# Ranking nanobody variants against XisI

The target is the XisI protein from Oscillatoriales.

Target sequence: MDKLVKYREIVKSILTRYYEFDKEQPSPGVEPFIAFDEARDHYFWLQVGWDQTGRTCGSTVYIRLYDGKVWIEEDLTEDGITKDLLKAGIPQQDLVLGFQHPRERFLTEVV

Starting nanobody, numbered sequentially along the chain: EVQLVESGGGVVQPGGSLRLSCAASGFISRYSMVYWYRQAAGIERELIASIFNSGLTYYVDSVKGRFTISRDNSENTMYLQMNSLRAEDTGLYYCASDDLRNARRGDSYGYWGQGTLVTVSS

Modelled complex:
């Protein structure tokens, strides 16, 4: 099996389980969504609505596959989605923290 | 409060088999991922297998083809079937699970069992 096929399955499974759990534990005024563009390898877990601070509309996690690797472009989880990806079998060398400046990625390990 | 309790460890000859169980109690989410870790003496705890609620699995190379992780949806119990056991498989085996309380709620914490000892010896 092509490693990218496996990575797509892992990424979708991780985001789907967060989304399904989130739906069963709703925050007042905010609704979760997932949106997957599998043809272009963009994967989103989104929050939309209104909370005590105002408008909420954006991604909690945005992952894309690019250049044979899994890029974490946005991750607002406290402990980081990286742990989930590693525990699901995506090796550390294939994970990129896309939200870090390229200079800092070179100096920072993905854990 | 969630508790994970492992059982099924013991002493077995090389080439033998064991089936480990992990019973979950409390309010663990059915969406949580379940893991098996092992720890040999003097070595850090290592992940050896994981399973999603969907049935998607991962194994490290050292156990692939010999170990099978599974879930019993009706009993809230997870298993590790260990076949073709080797001396290097000796260690303390832990069941663990994610806590899916994500960043919108602050911290995310995992749950761990106390471990069950597997000894592979002649």
């Amino acid at each position: 099996m092509d490693k990218l096929v496996k990575y797509r399955e892992i990424v979708k499974s991780i985001l789907t389980r967060y989304y399904e759990f989130d739906k069963e534990q709703p925050s007042p005024g905010v609704e979760p969504f997932i949106a997957f563009d599998e043809a272009r390898d963009h994967y989103f877990w989104l929050q939309v609505g209104w909370d005590q601070t105002g408008r909420t509309c954006g991604s909690t996690v945005y992952i894309r596959l690019y250049d044979g690797k899994v890029w974490i472009e946005e991750d607002l989880t406290e402990d980081g989605i990286t742990k989930d990806l590693l525990k699901a079998g995506i090796p550390q060398q294939d994970l990129v923290l896309g939200f870090q400046h390229p200079r800092e990625r070179f100096l920072t390990e993905v854990v | 409060e969630v508790q994970l309790v492992e059982s099924g460890g013991g002493v077995v000859q090389p080439g033998g088999s064991l089936r480990l169980s992990c019973a979950a109690s409390g309010f663990i989410s059915r969406y949580s991922m379940v893991y098996w870790y092992r720890q040999a003496a003097g070595i850090e705890r290592e992940l050896i297998a994981s399973i999603f609620n969907s049935g998607l699995t991962y194994y490290v190379d050292s156990v692939k083809g010999r170990f099978t992780i599974s879930r019993d949806n009706s009993e809230n119990t997870m298993y590790l079937q260990m076949n073709s056991l080797r001396a290097e498989d000796t260690g303390l085996y832990y069941c663990a699970s994610d806590d899916l309380r994500n960043a919108r709620r602050g911290d995310s914490y995992g749950y761990w069992g106390q471990g069950t000892l597997v000894t592979v010896s002649s």

Nothing here is measured: every structure and every effect on binding is a computed prediction.

## Step 1: Y31F+F52I

Q: What would you expect Y31F+F52I to do to the strength of binding, if anything?

A: Probably strengthen it, so this variant becomes the incumbent, our best so far. In CDR1, F31 loses tyrosine's hydrogen bond to target E24 but still lies against E20, F21 and E24, and its backbone bonds to target R17. In CDR2, the smaller I52 keeps target S13 and A88 while releasing I14 and R17. Binder N53 and L100 now meet R17. This step cannot divide the credit.

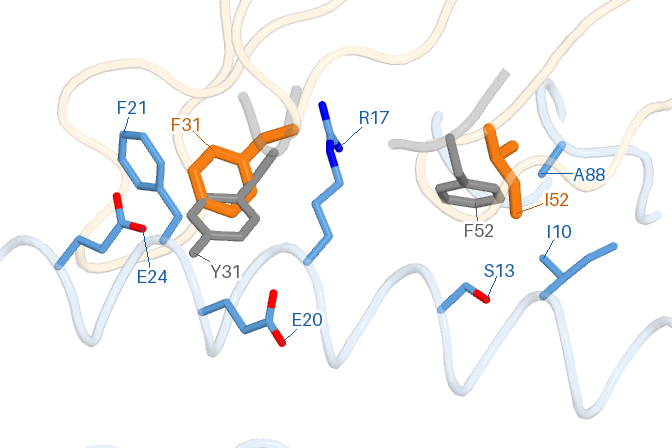
Y31F+F52I near target S13, R17, E20, F21, E24 and A88, with old side chains gray, new ones orange and target residues blue. These views use one predicted model apiece and draw its polar contacts as dashes; the text goes by what most predictions agree on, which may be fewer bonds.

## Step 2: G110E

Q: Is the G110E variant predicted to bind the target more strongly?

A: Yes, it appears to, and the mutation is carried forward. Glycine at this CDR3 position has no steady contact, whereas glutamate forms a salt bridge with target K87. That charge pairing plausibly explains the gain, although binder R104 also picks up contacts with target D22 and Q47.

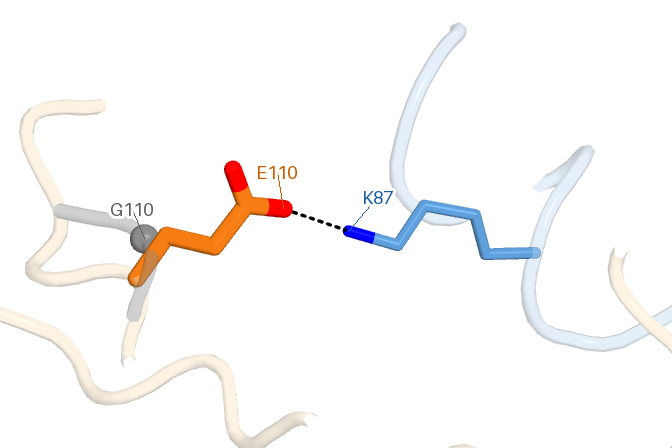
G110E beside target K87.

## Step 3: A103M+R105K

Q: A103M+R105K: keep or toss, binding-wise?

A: Either. Predicted binding is about the same, so the incumbent stays. In CDR3, M103 touches target Q25, where alanine met F21 and W45. K105 keeps a backbone hydrogen bond with target E78, meets W45 and moves its salt bridge from E78 to D22, which binder R104 releases. These exchanges may simply cancel.

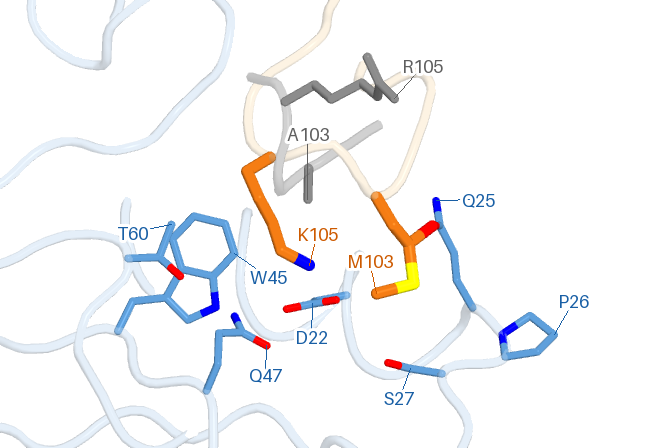
A103M+R105K near target D22, Q25, W45 and Q47.

## Step 4: S54D+R104S

Q: With S54D+R104S, would you call the result a stronger or weaker binder?

A: Stronger, by prediction, and both mutations join the incumbent. D54 in CDR2 hydrogen-bonds to target S13, as serine did. In CDR3, R104's salt bridge to target D22 and its contacts with S27, W45 and Q47 give way to a serine hydrogen bond with D22. Meanwhile binder I52 settles against target S13 and I14. Shedding a long side chain may let the loops sit better, but neither mutation is tested alone.

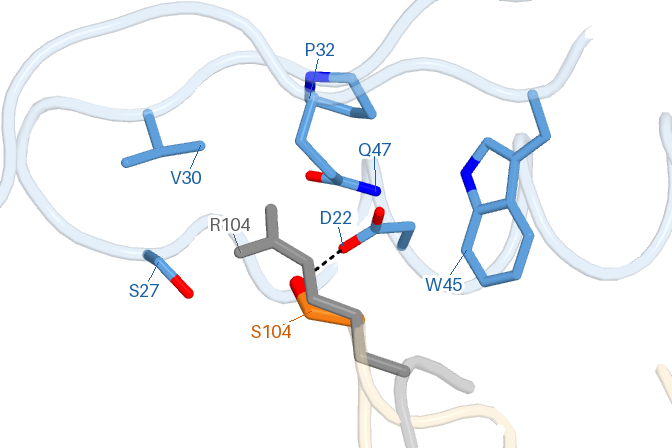
R104S near target D22, S27, W45 and Q47.

## Step 5: F31Y

Q: What effect, if any, would you expect F31Y to have on binding?

A: It probably weakens it, so F31 stays. The restored hydroxyl bonds to target E24 again, and the ring touches target R17, which binder N53 releases. An added hydrogen bond need not help, perhaps because the polar groups must first shed water. Here phenylalanine's predicted advantage is tested on its own.

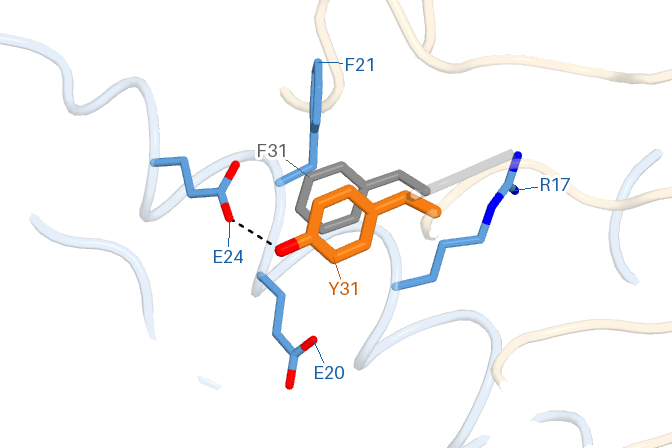
F31Y among target R17, E20, F21 and E24.

## Step 6: F31T+Y58F

Q: Is F31T+Y58F predicted to bind more strongly than the incumbent?

A: No, it appears to bind more weakly and is dropped. T31 keeps the backbone bond to target R17 but loses the ring's contacts with E20, F21 and E24. In CDR2, F58 covers target A88 and G89 just as tyrosine does. The missing ring is therefore the likelier cause, though the pairing leaves that unproven.

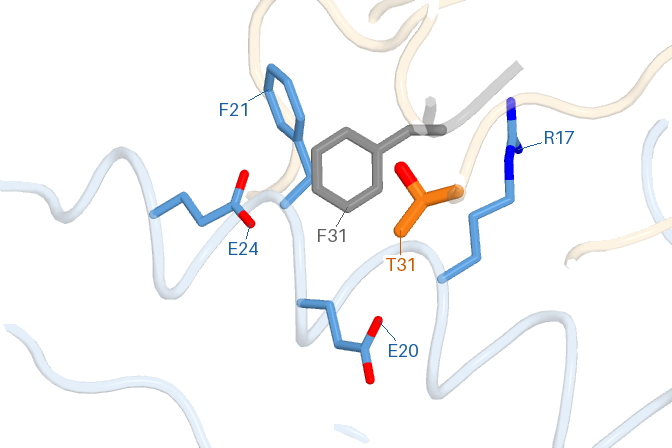
F31T facing target R17, E20, F21 and E24.

## Step 7: F31H+L100P

Q: F31H+L100P: for binding, do we keep it or toss it?

A: Toss; predicted binding worsens. The more polar H31 touches target R17 and E20 but leaves F21 and E24. In CDR3, leucine rests against target R17, Y18 and F21, while proline only grazes R17 and F21. Both mutations pull away from the target's F21 ring, so lost hydrophobic contact is a reasonable explanation.

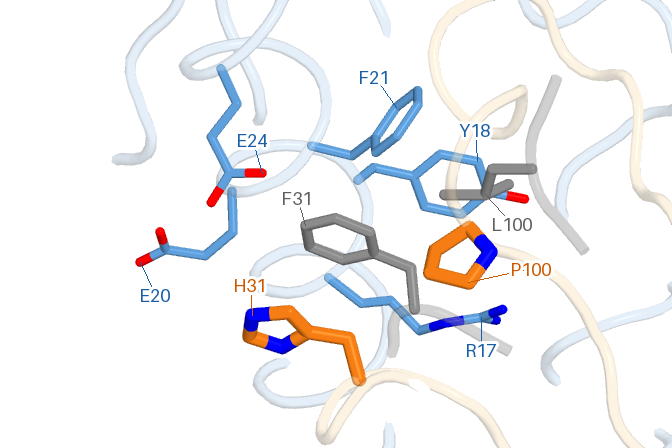
F31H+L100P near target R17, Y18, E20, F21 and E24.

## Step 8: R30D+F31W

Q: Would you expect a stronger or weaker binder from R30D+F31W?

A: Weaker in the model, so the incumbent holds. In CDR1, R30 forms a salt bridge with target E24, whereas D30 finds no steady partner near this acidic patch. W31 meets target R17 and E20 but loses F21, E24 and the backbone bond to R17. The reversed charge, the larger ring or both may be responsible.

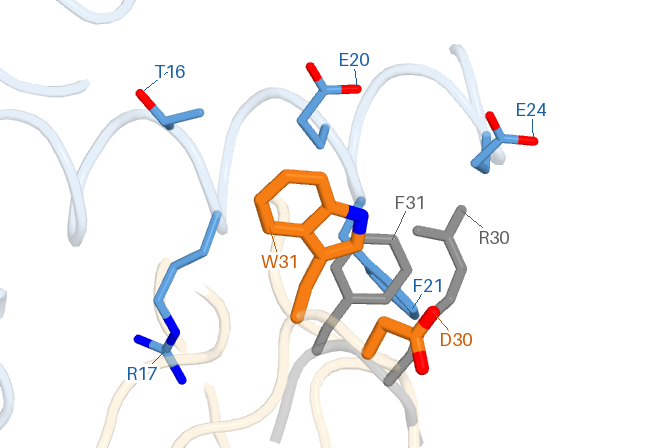
R30D+F31W near target T16, R17, E20, F21 and E24.

## Step 9: S104N

Q: What would you expect S104N to do to binding strength, if anything?

A: Probably nothing, and serine stays. Serine hydrogen-bonds to target D22, while asparagine only brushes it. That bond seems to contribute little, as is common where water can take a partner's place.

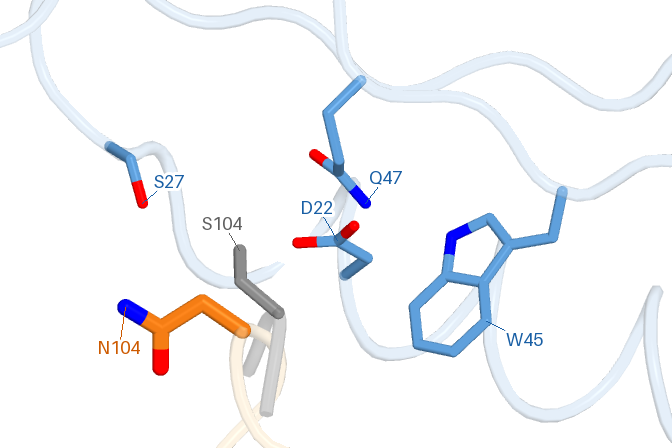
S104N beside target D22, S27, W45 and Q47.

## Step 10: I52V+G106L

Q: Is the I52V+G106L variant predicted to bind more strongly?

A: No, it appears weaker, and neither mutation is kept. Valine, a carbon shorter than isoleucine, retains only glancing contact with target S13 and I14. In CDR3, where glycine skims the surface, L106 presses against target W45, T60 and T77 and bonds to E78 through the backbone. The new contacts may fail to repay the loss at binder position 52, or leucine may itself strain the loop.

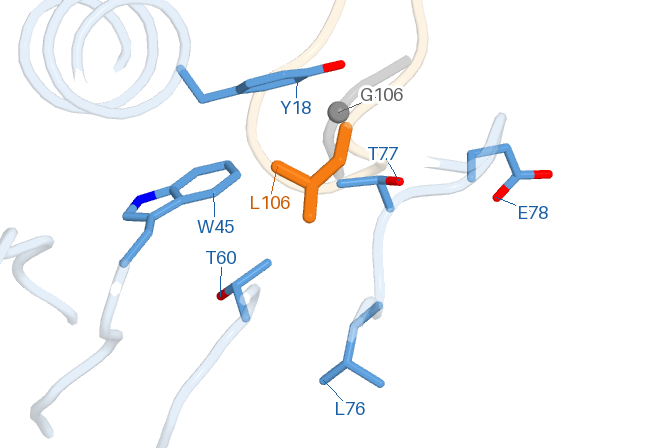
G106L near target Y18, W45, T60, T77 and E78.

## Step 11: D98Y+D107L

Q: D98Y+D107L: keep or toss, as far as binding goes?

A: Toss; predicted binding worsens sharply. In the incumbent's CDR3, D98 forms a salt bridge with target K83 and a backbone bond to R17, while D107 lies against target E78. These aspartates also sit near like charges, target D84 and D79 respectively. The variant cannot be placed reliably on the target, so there are no new contacts to explain the drop.

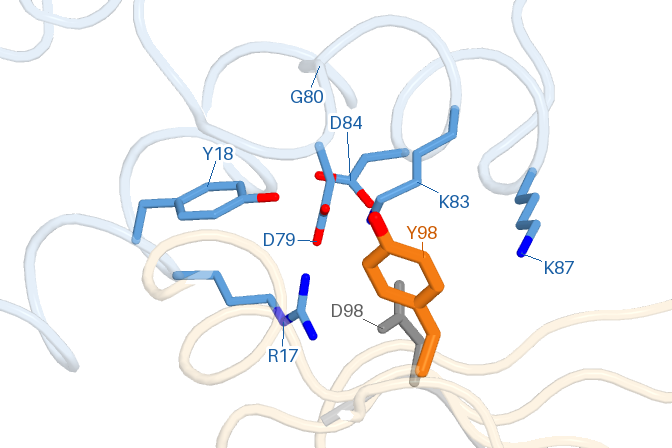
D98Y, with the variant laid onto the earlier design's pose, near target R17, D79, K83, D84 and K87.

## Step 12: R105Y

Q: If we make R105Y, is the result a stronger or weaker binder?

A: Neither; it is predicted to be comparable, and R105 remains. Tyrosine gives up the salt bridge to target E78 but preserves the hydrogen bond between their backbones. This suggests that the positive charge is dispensable.

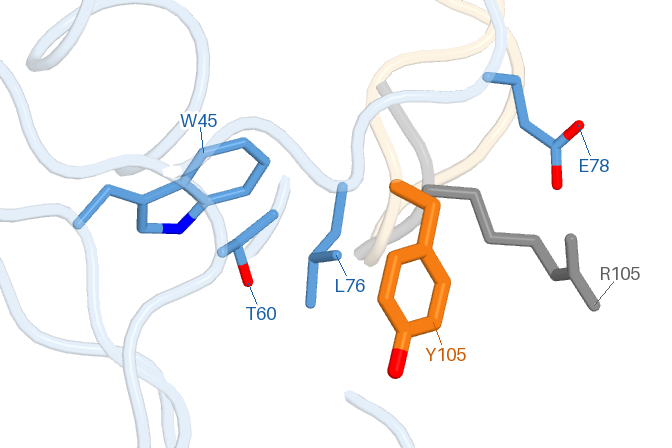
R105Y near target W45, T60, L76 and E78.

## Step 13: R105N

Q: What would you expect R105N to do to binding, if anything?

A: Probably nothing, leaving the incumbent in place. Asparagine also loses the salt bridge and keeps the backbone bond with target E78. Since a small amide and a large ring both serve, the main chain may matter more here than the side chain.

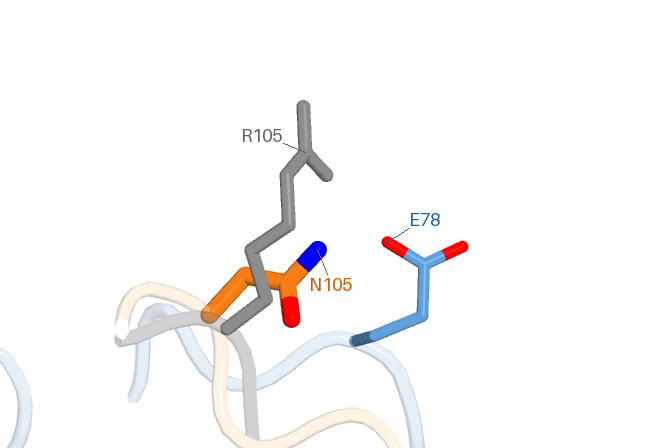
R105N beside target E78.

## Step 14: L56G

Q: Is L56G predicted to bind the target more strongly?

A: No, it appears to bind far more weakly, so leucine stays. In CDR2, L56 rests on target E9 and I10, while glycine has no lasting contact. Lost nonpolar packing, perhaps with a floppier loop, is the likely cause. Binder S104 also loses its bond to target D22, but that happens without apparent cost in steps 9 and 13.

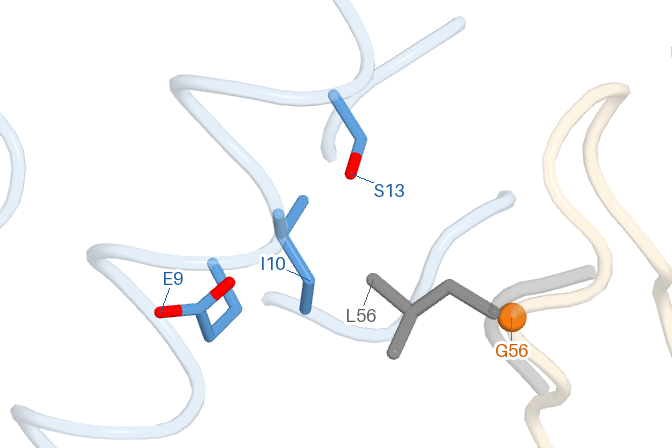
L56G near target E9, I10 and S13.

## Step 15: D98T+D107R

Q: D98T+D107R: keep or toss, binding-wise?

A: Toss; modelled binding is far worse. R107 replaces a like-charge approach to target D79 with a salt bridge to E78, which looks favorable. T98, however, keeps the backbone bond to target R17 and loses the salt bridge to K83. That loss could account for both this step and step 11, but the aspartates are never changed separately.

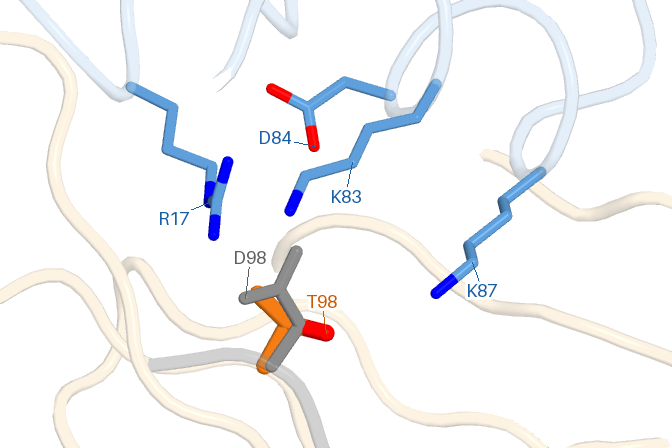
D98T among target R17, K83, D84 and K87.

## Step 16: N53W

Q: Would you call the N53W variant a stronger or weaker binder?

A: Neither; the prediction is comparable, and N53 stays. In CDR2, asparagine leans on target R17, while tryptophan spreads across T16, R17 and E20 and hydrogen-bonds to S13. However, binder I52 lifts off target S13 and I14, and binder L56 leaves target I10. The large ring seems to gain contact at its neighbors' expense.

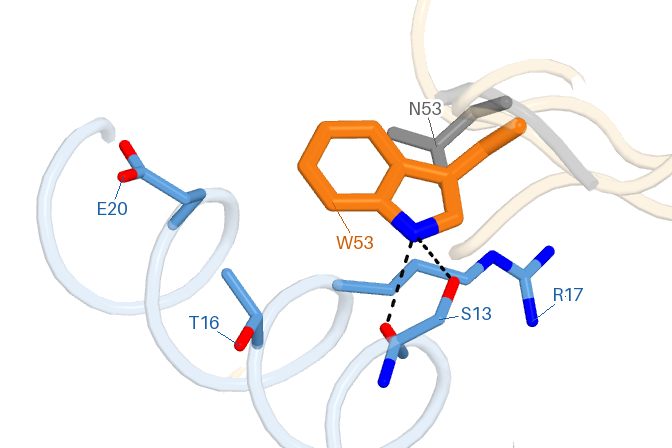
N53W near target S13, T16, R17 and E20.

## Step 17: R30K+A103G

Q: What would you expect R30K+A103G to do to the strength of binding?

A: Probably nothing, so the incumbent is unchanged. Lysine preserves arginine's salt bridge with target E24. Without alanine's methyl group, G103 only grazes target F21, D22 and Q25, which suggests that this packing is a minor contribution.

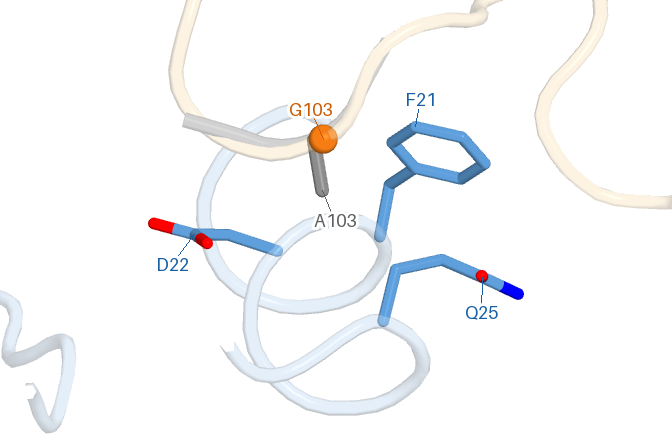
A103G beside target F21, D22 and Q25.

## The overall best

The best design carries Y31F+F52I+S54D+R104S+G110E. It is predicted to bind far better than the start, and its interface is modelled with moderate confidence.

Final sequence: EVQLVESGGGVVQPGGSLRLSCAASGFISRFSMVYWYRQAAGIERELIASIINDGLTYYVDSVKGRFTISRDNSENTMYLQMNSLRAEDTGLYYCASDDLRNASRGDSYEYWGQGTLVTVSS

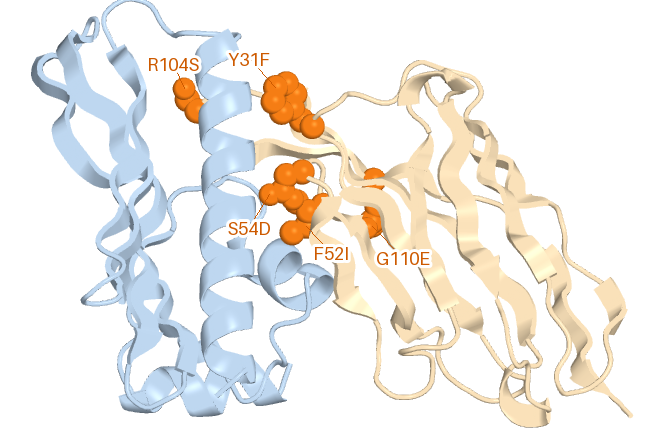
The whole final complex, with the target pale blue, the binder pale orange and side chains that differ from the start as orange spheres.

## What this target wants from a binder

Along the target's helical surface from E9 to E24, the predictions favor well-fitted nonpolar side chains. The clearest cases are binder L56, against target E9 and I10, and binder F31, against target E20, F21 and E24. Paired mutations also point to binder I52 on target S13 and I14, and binder L100 on target R17, Y18 and F21.

Opposite the target's lysines, the predictions favor acids: binder E110 for K87 and, less certainly, binder D98 for K83. Either arginine or lysine at binder position 30 can pair with target E24. A small polar residue suffices at binder position 104, and positions 53, 103 and 105 tolerate the substitutions tried.

The predictions argue against removing the binder's L56 side chain, making F31 more polar, smaller or bulkier, and replacing D98 and D107 together. They also caution against judging a mutation by its new contacts alone, since its neighbors may lose theirs.